# Nanobody design against a Debaryomycetaceae C2H2-type domain-containing protein

Target sequence: MKRLRDDSEPQSLEPTGPTIPPIAGAPIQCPDCLAHFTDYASFELHVYNHNFTCHECNKSFPSKAFLNLHIDENHNPFLKIKQERGEKIFKCFLYSQDGCTKVCSSPKKRRLHMIDKHGYPKTFHFEVVNRGMK

Starting nanobody, numbered sequentially along the chain: DVQLVESGGGSVQAGGSLRLSCAASGRTYSIEDMAWFRQAPGKEREFVVAIEWSDGSTSYADSVKGRFTISVDNAKDTVYLQMNSLKPEDTAVYYCAAETYDFRLDRNLYYWGLGTQVTVSS

Predicted starting complex, target first:
């Protein structure tokens, strides 16, 4: 018997998928607000108002979502165990239960997913998850 | 938050035994998994063993299988590591770790203990 969710926010019957439609020419979306950007430099200037800091390594990140990805991939010992067992741990930058649910086996495959499915430019700084903002 | 305190470390001759304890306190109802890691001088921290809190499922590093046993006392919120047939290469600081789920944040969090020294003499 499948379990239904026990805690409820309003339950949606709509199909899961991206909650924000693609915007032609400005595919980079801020995960914390509705802003969209054409390139990484514009995105980086915007997200200084969203600055999130990792207390394990003191690097800063452009959103709560990027901070959480960073912590999971670089600091969480239990995810390292899962990765060593062959589980996929590299979540889409826009991961949500009601949106994109893609989890990739490597950062390279995630980069291709972001380009192909979400229209990210090839010049996006995909290393921000590991290196943080300058 | 969850706090973890290790104890039971010390010195023993090769072939001997030690039992480590990790007592959890705070929001212990949120614990999903607990694990032991170890770090020898000049080496990276390495996985030793994990146990799933709800069903007792375990996984061991190959280097310790058959010699080490993890167990849980749910009444005391304590995990134990029984280490038998100890070898000099088991010499390390042993760290307890816990993974929790925080329903307010809708994400997993992790916590480390401060570590306990184990030294095995030949």
């Amino acid at each position: 018997m499948k379990r239904l969710r026990d805690d409820s926010e309003p339950q949606s019957l709509e199909p899961t998928g991206p909650t924000i439609p693609p915007i032609a020419g400005a595919p980079i979306q801020c995960p914390d607000c509705l802003a969209h950007f054409t390139d990484y430099a514009s995105f980086e200037l915007h997200v200084y108002n969203h600055n999130f800091t990792c207390h394990e390594c003191n690097k800063s990140f452009p959103s709560k979502a990027f901070l959480n990805l960073h912590i999971d991939e670089n600091h969480n010992p239990f995810l390292k165990i899962k990765q060593e067992r062959g589980e996929k741990i590299f979540k889409c930058f826009l991961y949500s239960q009601d949106g994109c649910t893609k989890v990739c086996s490597s950062p390279k495959k995630r980069r291709l997913h972001m380009i192909d499915k979400h229209g990210y430019p090839k010049t996006f700084h995909f290393e921000v998850v590991n290196r943080g903002m300058k | 938050d969850v706090q973890l305190v290790e104890s039971g470390g010390g010195s023993v001759q090769a072939g001997g035994s030690l039992r480590l304890s990790c007592a959890a306190s705070g929001r212990t109802y949120s614990i999903e998994d607990m694990a032991w890691f170890r770090q020898a001088p000049g080496k990276e921290r390495e996985f030793v063993v994990a146990i799933e809190w709800s069903d007792g499922s375990t996984s061991y590093a190959d280097s310790v299988k058959g010699r080490f046993t993890i167990s849980v006392d749910n009444a005391k919120d304590t995990v134990y590591l029984q280490m038998n047939s100890l070898k000099p290469e088991d010499t390390a600081v042993y760290y307890c770790a816990a993974e929790t789920y925080d329903f307010r944040l809708d994400r997993n969090l992790y916590y480390w203990g401060l570590g306990t020294q184990v030294t095995v003499s030949s």

All structures and binding effects here were computed rather than measured, and may be mistaken.

## The surface facing target F78 and D72

Design 1 combined A35->T, S59->T, A97->S and Y110->F. In the starting nanobody, the first reference, A35 and A97 lay against target F78, and S59 hydrogen-bonded to target R85. Y110 covered target E56, I71 and H75 through F78, hydrogen-bonding to E56 and the H75 backbone. Carrying these mutations, the modelled complex appeared far less stable than the reference. No reliable pose emerged, so crowding around target F78 was only a possible explanation.

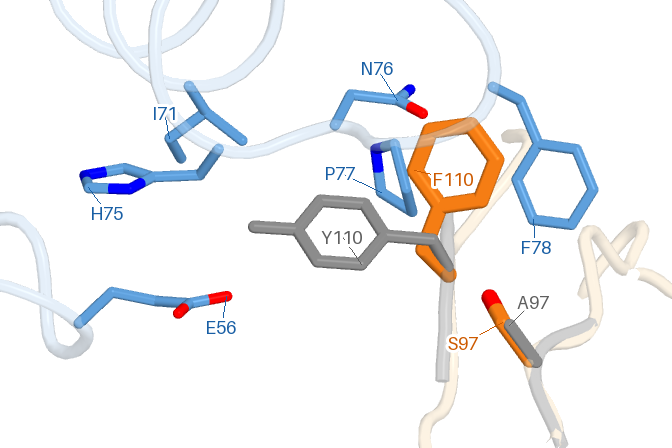
Y110->F and A97->S laid onto the reference pose, with old side chains gray, new ones orange, and target E56, I71 and H75 through F78 blue. Dashes in these pictures mark polar contacts in a single prediction; the text counts only contacts that most of the models share.

Design 2 made S59->H, A97->V, A98->G and R107->Y. S59 had bonded to target R85, A97 had touched target F78, and A98 had grazed it. R107, in CDR3, had a hydrogen bond to target N68 and a salt bridge to D72. With these mutations, recognition was predicted to continue essentially unaltered, and the reference stayed. Y107 hydrogen-bonded to target D72 and the N68 backbone, perhaps compensating for the salt bridge, while V97 fitted against target P77 and F78.

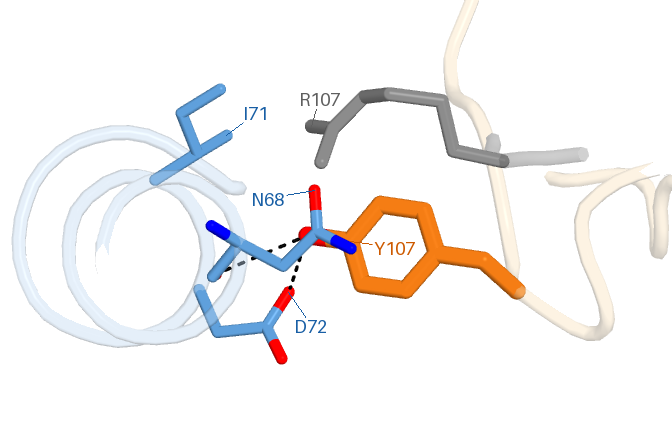
R107->Y beside target N68, I71 and D72.

Design 3 paired W53->R, at a CDR2 position without lasting contact, with Y110->V, which removed the ring spanning target E56, I71 and H75 through F78. Under this pair, predicted affinity held about steady, and neither mutation was kept. V110 still touched target N76, P77 and F78. The pose shifted, linking binder D33 to target K82 and binder E99 to target N76, which may have offset the tyrosine's lost bonds.

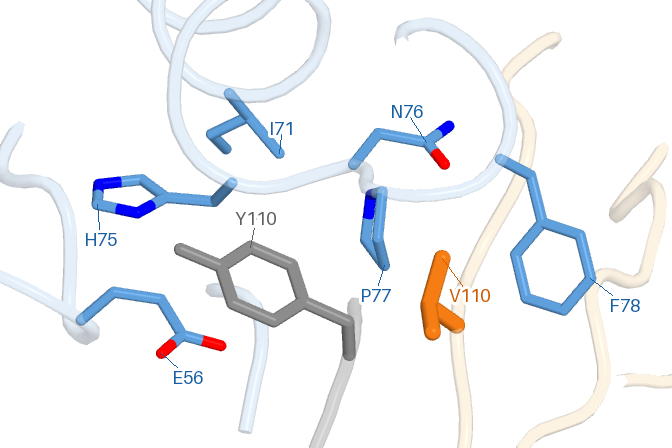
Y110->V with target E56, I71 and H75 through F78.

## CDR1 and CDR3 along the target's charged residues

Design 4 introduced D33->E in CDR1, where the aspartate rested on target F78, and D106->N in CDR3, which had no steady partner. Carrying both, the modelled complex appeared more stable and became the reference. In a shifted pose, E33 kept the F78 contact and formed a salt bridge with target R85. Binder E52 also paired with that arginine, while S59 released it. Glutamate's extra reach plausibly helped, although the mutations were not tested separately.

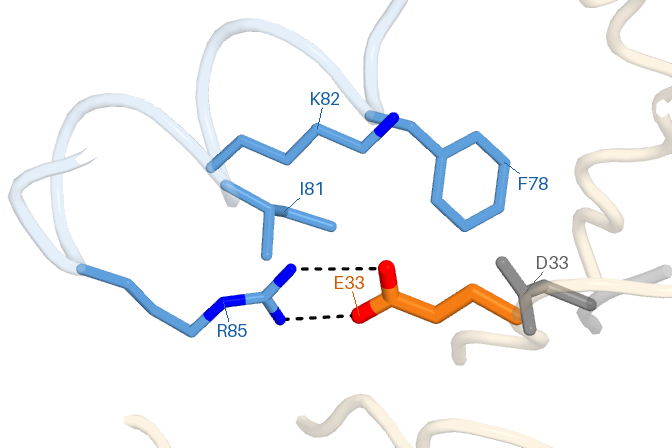
D33->E near target F78, I81, K82 and R85.

Design 5 changed CDR3 through F103->R, R104->L, N108->G and L109->V. N108 had brushed target K82, and the others had no persistent contact. Recognition was predicted to improve, and all four entered the reference. The pose moved, and the backbones of G108 and R103 hydrogen-bonded to target D72 and Q97, respectively. Binder E99 gained a bond to target N76, and binder Y101 to target K91, although binder E52 now sat near the like-charged target E87. Glycine's flexibility may have let the loop settle closer, but no single mutation could be credited.

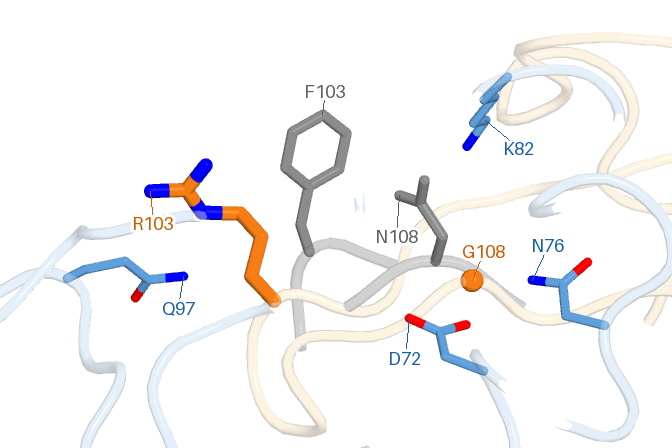
N108->G and F103->R with target D72, N76, K82 and Q97.

Design 6 tried E99->L and G108->T. E99 had bonded to target N76, leaned on F78 and formed a salt bridge with K82, despite lying near the acidic D72. G108 had held target D72 through its backbone. Under these mutations, predicted affinity went down sharply. L99 retained only the F78 contact, T108 had no steady partner, and binder E52 lost target R85. Leucine could not supply glutamate's polar bonds, and the branched threonine may have distorted the loop.

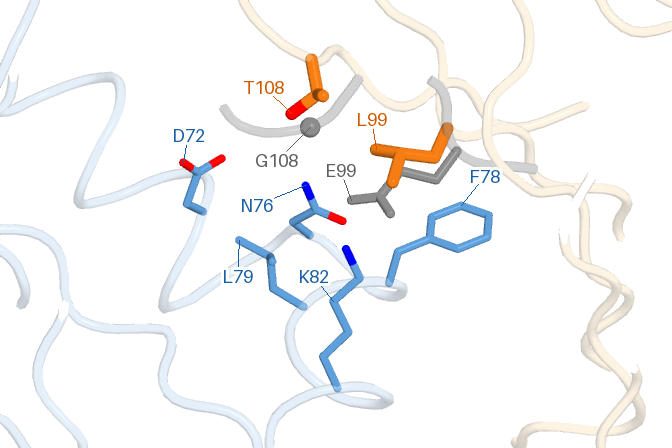
E99->L and G108->T beside target D72, N76, F78 and K82.

Design 7 combined A97->V, E99->I, R107->F and Y110->K. A97 had touched target F78, E99 had bridged target N76 and K82, and R107 and Y110 had hydrogen-bonded to target N68 and E56, respectively. Carrying this set, the modelled complex appeared much less stable. With no dependable pose, contacts could not explain the result, though valine at 97 had been tolerated in design 2.

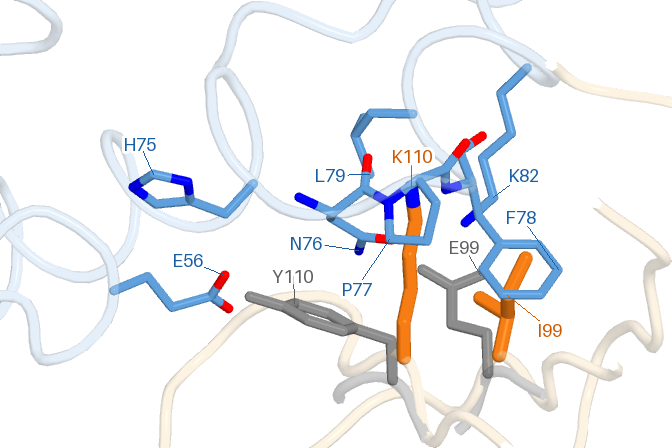
Y110->K and E99->I placed on the reference pose near target E56, N76, F78 and K82.

## CDR2 and the patch around target R85

Design 8 made E33->K and A50->V. E33 had paired with target R85 and touched F78, while A50 in CDR2 sat against target I81. Recognition was predicted to deteriorate, so design 5 remained the reference. Both new side chains touched target F78, but neither binder position 33 nor E52 still formed a salt bridge with target R85. Reversing the charge beside that arginine was a likely cause.

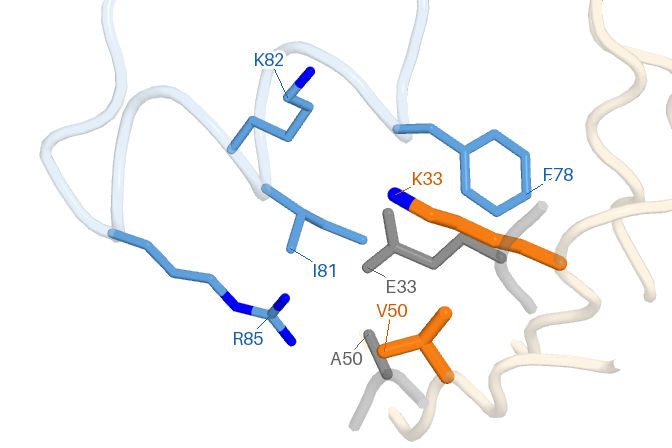
E33->K and A50->V with target F78, I81, K82 and R85.

Design 9 joined E52->K with Y110->V. E52 had paired with target R85 while lying close to E87, and Y110 had bonded to target E56 and covered I71 and H75 through F78. Under these mutations, predicted affinity went up, and this design became the reference. K52 formed a salt bridge with target E87 and still lay against R85 despite their shared charge. V110 touched target N76 and F78. Relieving the repulsion at E87 seemed a plausible gain, since Y110->V had been part of a neutral pair in design 3, though in another background.

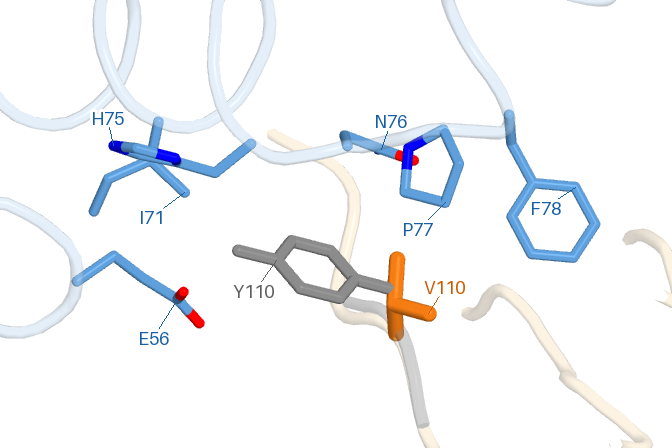
Y110->V against target E56, I71 and H75 through F78.

## CDR3 between target N68 and K91

Design 10 tested E99->D and N106->G. E99 had engaged target N76, F78 and K82, while N106 lay on target Y95 and bonded to K91 through its backbone. Carrying the pair, the modelled complex appeared far less stable. D99 kept the same partners, but G106 only grazed target N68, and binder Y101, L105 and R107 lost contacts with target K91, N68 and D72, respectively. Either the shorter acid or the more flexible glycine could have unsettled the loop.

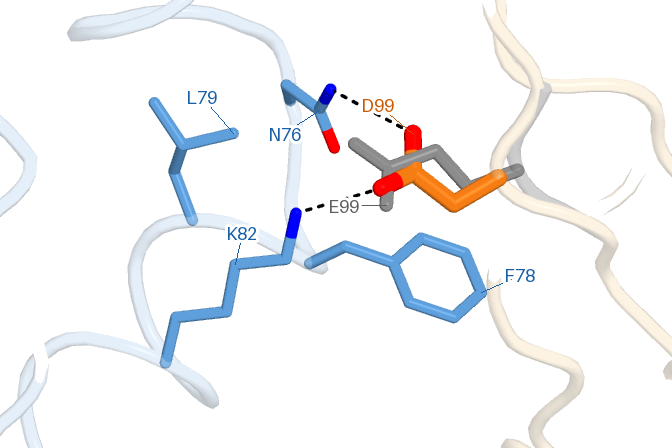
E99->D beside target N76, F78, L79 and K82.

Design 11 made Y101->R and V110->S. Y101 had hydrogen-bonded to target K91, and V110 had rested on target N76 and F78. Recognition was predicted to deteriorate severely. R101 gained a salt bridge to target D72 but sat near the positive K82 and K91. S110 bonded to target N76 and left F78. Repulsion and lost nonpolar contact probably outweighed the new bonds.

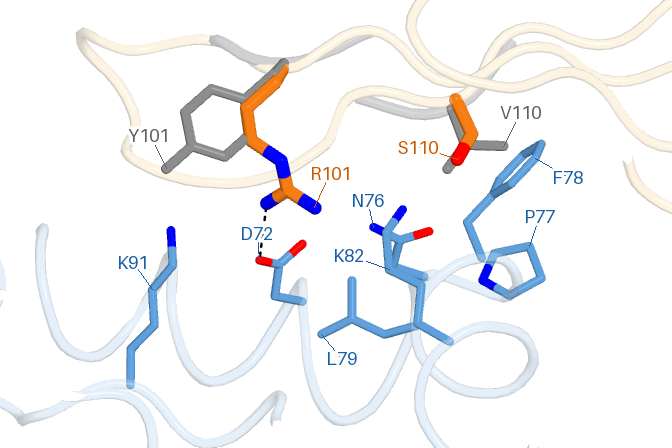
Y101->R and V110->S with target D72, N76, F78, K82 and K91.

Design 12 combined A50->P and R107->A. A50 had touched target I81, and R107 had stretched across target N68, I71 and D72, bonding to N68. Under these mutations, predicted affinity fell steeply. P50 still met target I81, but A107 reached only N68, without the hydrogen bond, and binder K52 came off target R85. Losing the long side chain likely mattered, although proline may also have strained CDR2.

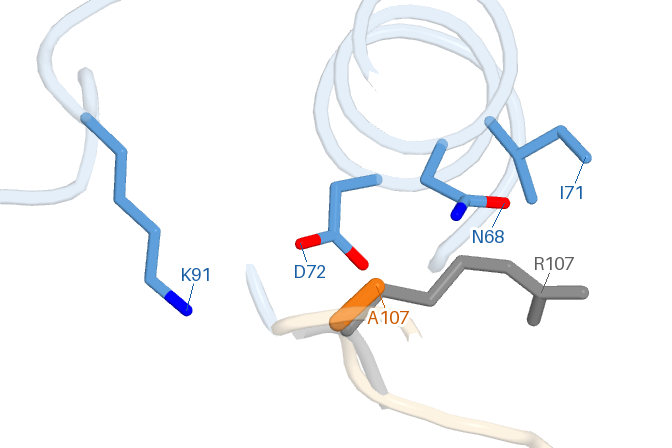
R107->A near target N68, I71, D72 and K91.

Design 13 introduced Y101->N and L105->P. Y101 had bonded to target K91, and L105 had held target N68 through close contact and a backbone hydrogen bond. Carrying both, the modelled complex appeared much less stable. N101 had no lasting partner, and P105 merely brushed target Y95. Asparagine was probably too short, while proline, which lacks a backbone NH, may have disrupted the loop's bonding or shape.

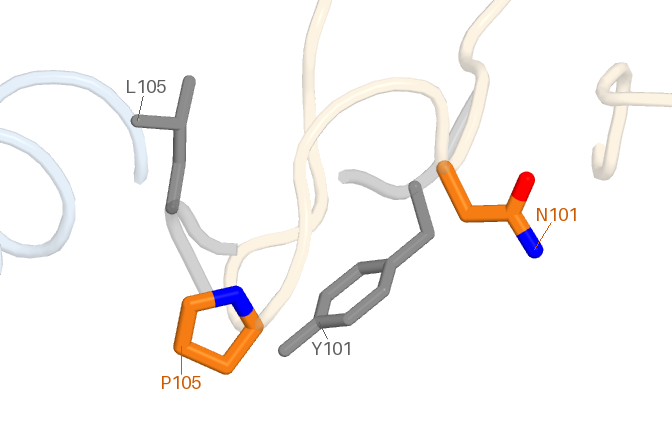
L105->P and Y101->N, with the old binder laid onto the new pose.

## The helices bearing target N68 and F78

Design 14 tried E33->N and L105->S, replacing the salt-bridge partner of target R85 and the leucine on target N68. Recognition was predicted to deteriorate. N33 still touched target F78 but offered R85 only a hydrogen bond. S105 touched target N68 without the backbone bond, and binder Y101 lost target K91. Weaker charge pairing and a looser CDR3 could both have contributed.

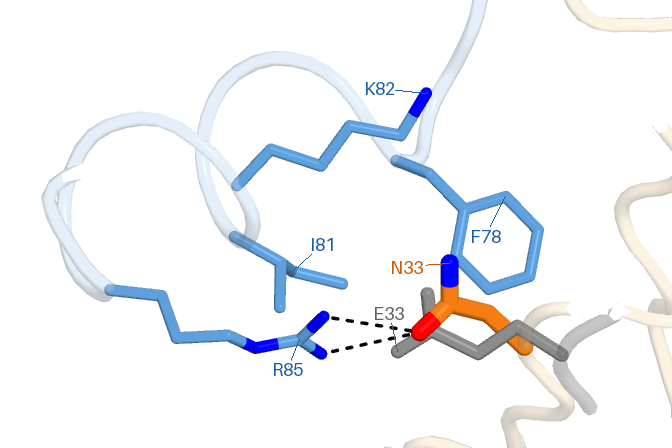
E33->N with target F78, I81, K82 and R85.

Design 15 made A97->I, E99->P, L105->F and G108->E. A97 and E99 had flanked target F78, with E99 also holding target N76 and K82. The L105 and G108 backbones had bonded to target N68 and D72, respectively. Under this set, predicted affinity dropped greatly. No trustworthy pose was obtained, leaving a proline kink or an acid beside target D72 as conjectures.

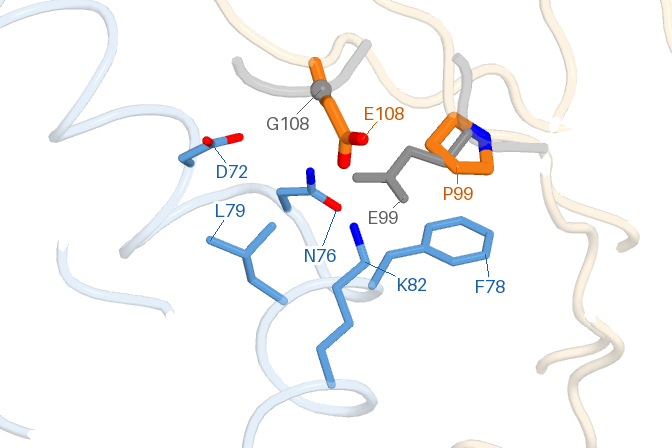
G108->E and E99->P overlaid on the reference pose near target D72, N76, F78 and K82.

Design 16 paired A35->R with R107->S. A35 had sat against target F78, and R107 had spanned target N68, I71 and D72. Carrying these mutations, the modelled complex appeared far less stable. Its pose was too uncertain to interpret, but arginine may have crowded F78, and serine offered little reach.

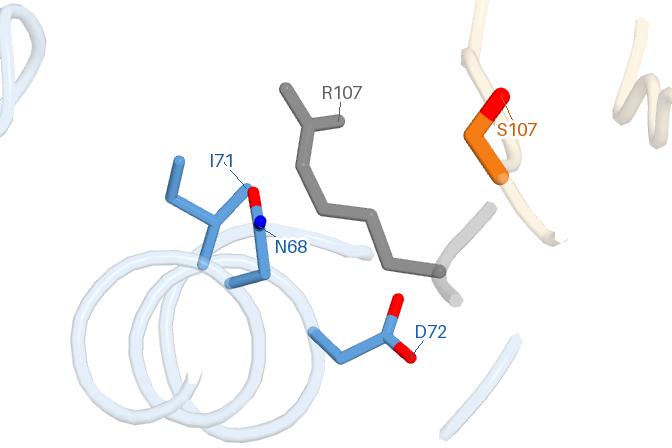
R107->S set on the reference pose beside target N68, I71 and D72.

## The whole interface

Design 9 was the best overall and was predicted to bind far better than the start. It carried D33->E, E52->K, F103->R, R104->L, D106->N, N108->G, L109->V and Y110->V.

Final sequence: DVQLVESGGGSVQAGGSLRLSCAASGRTYSIEEMAWFRQAPGKEREFVVAIKWSDGSTSYADSVKGRFTISVDNAKDTVYLQMNSLKPEDTAVYYCAAETYDRLLNRGVVYWGLGTQVTVSS

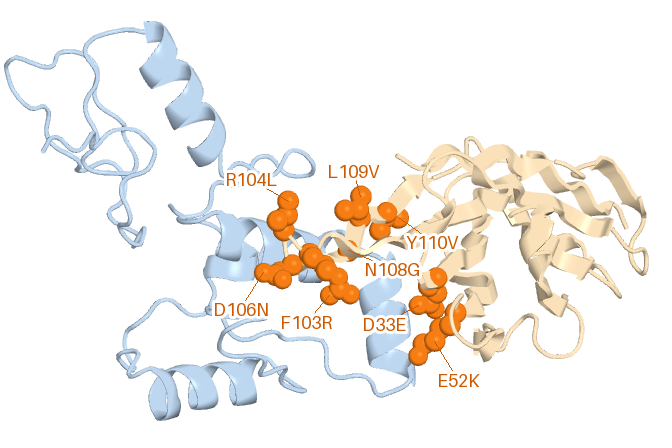
The final complex, with the target pale blue, the binder pale orange and side chains that differ from the start as orange spheres.

The predictions favored a nonpolar cradle for target P77, F78 and I81, built from the binder's small A35, A50 and A97, framework aromatics F37, F47 and W112, and V110. Around it, they favored glutamate at 33 for target R85, lysine at 52 for target E87, and glutamate at 99 for target N76 and K82.

Elsewhere in CDR3, they favored tyrosine at 101 for target K91, a long hydrogen-bonding side chain at 107 for target N68 and D72, and the backbone bonds of L105, N106 and G108. Since mutations always came in groups, these preferences remained inferences. On that basis, the predictions argued against bulk at 35, positive charge at 33 or 101, replacing E99, shortening 107, serine or lysine at 110, and proline in the contacting segments.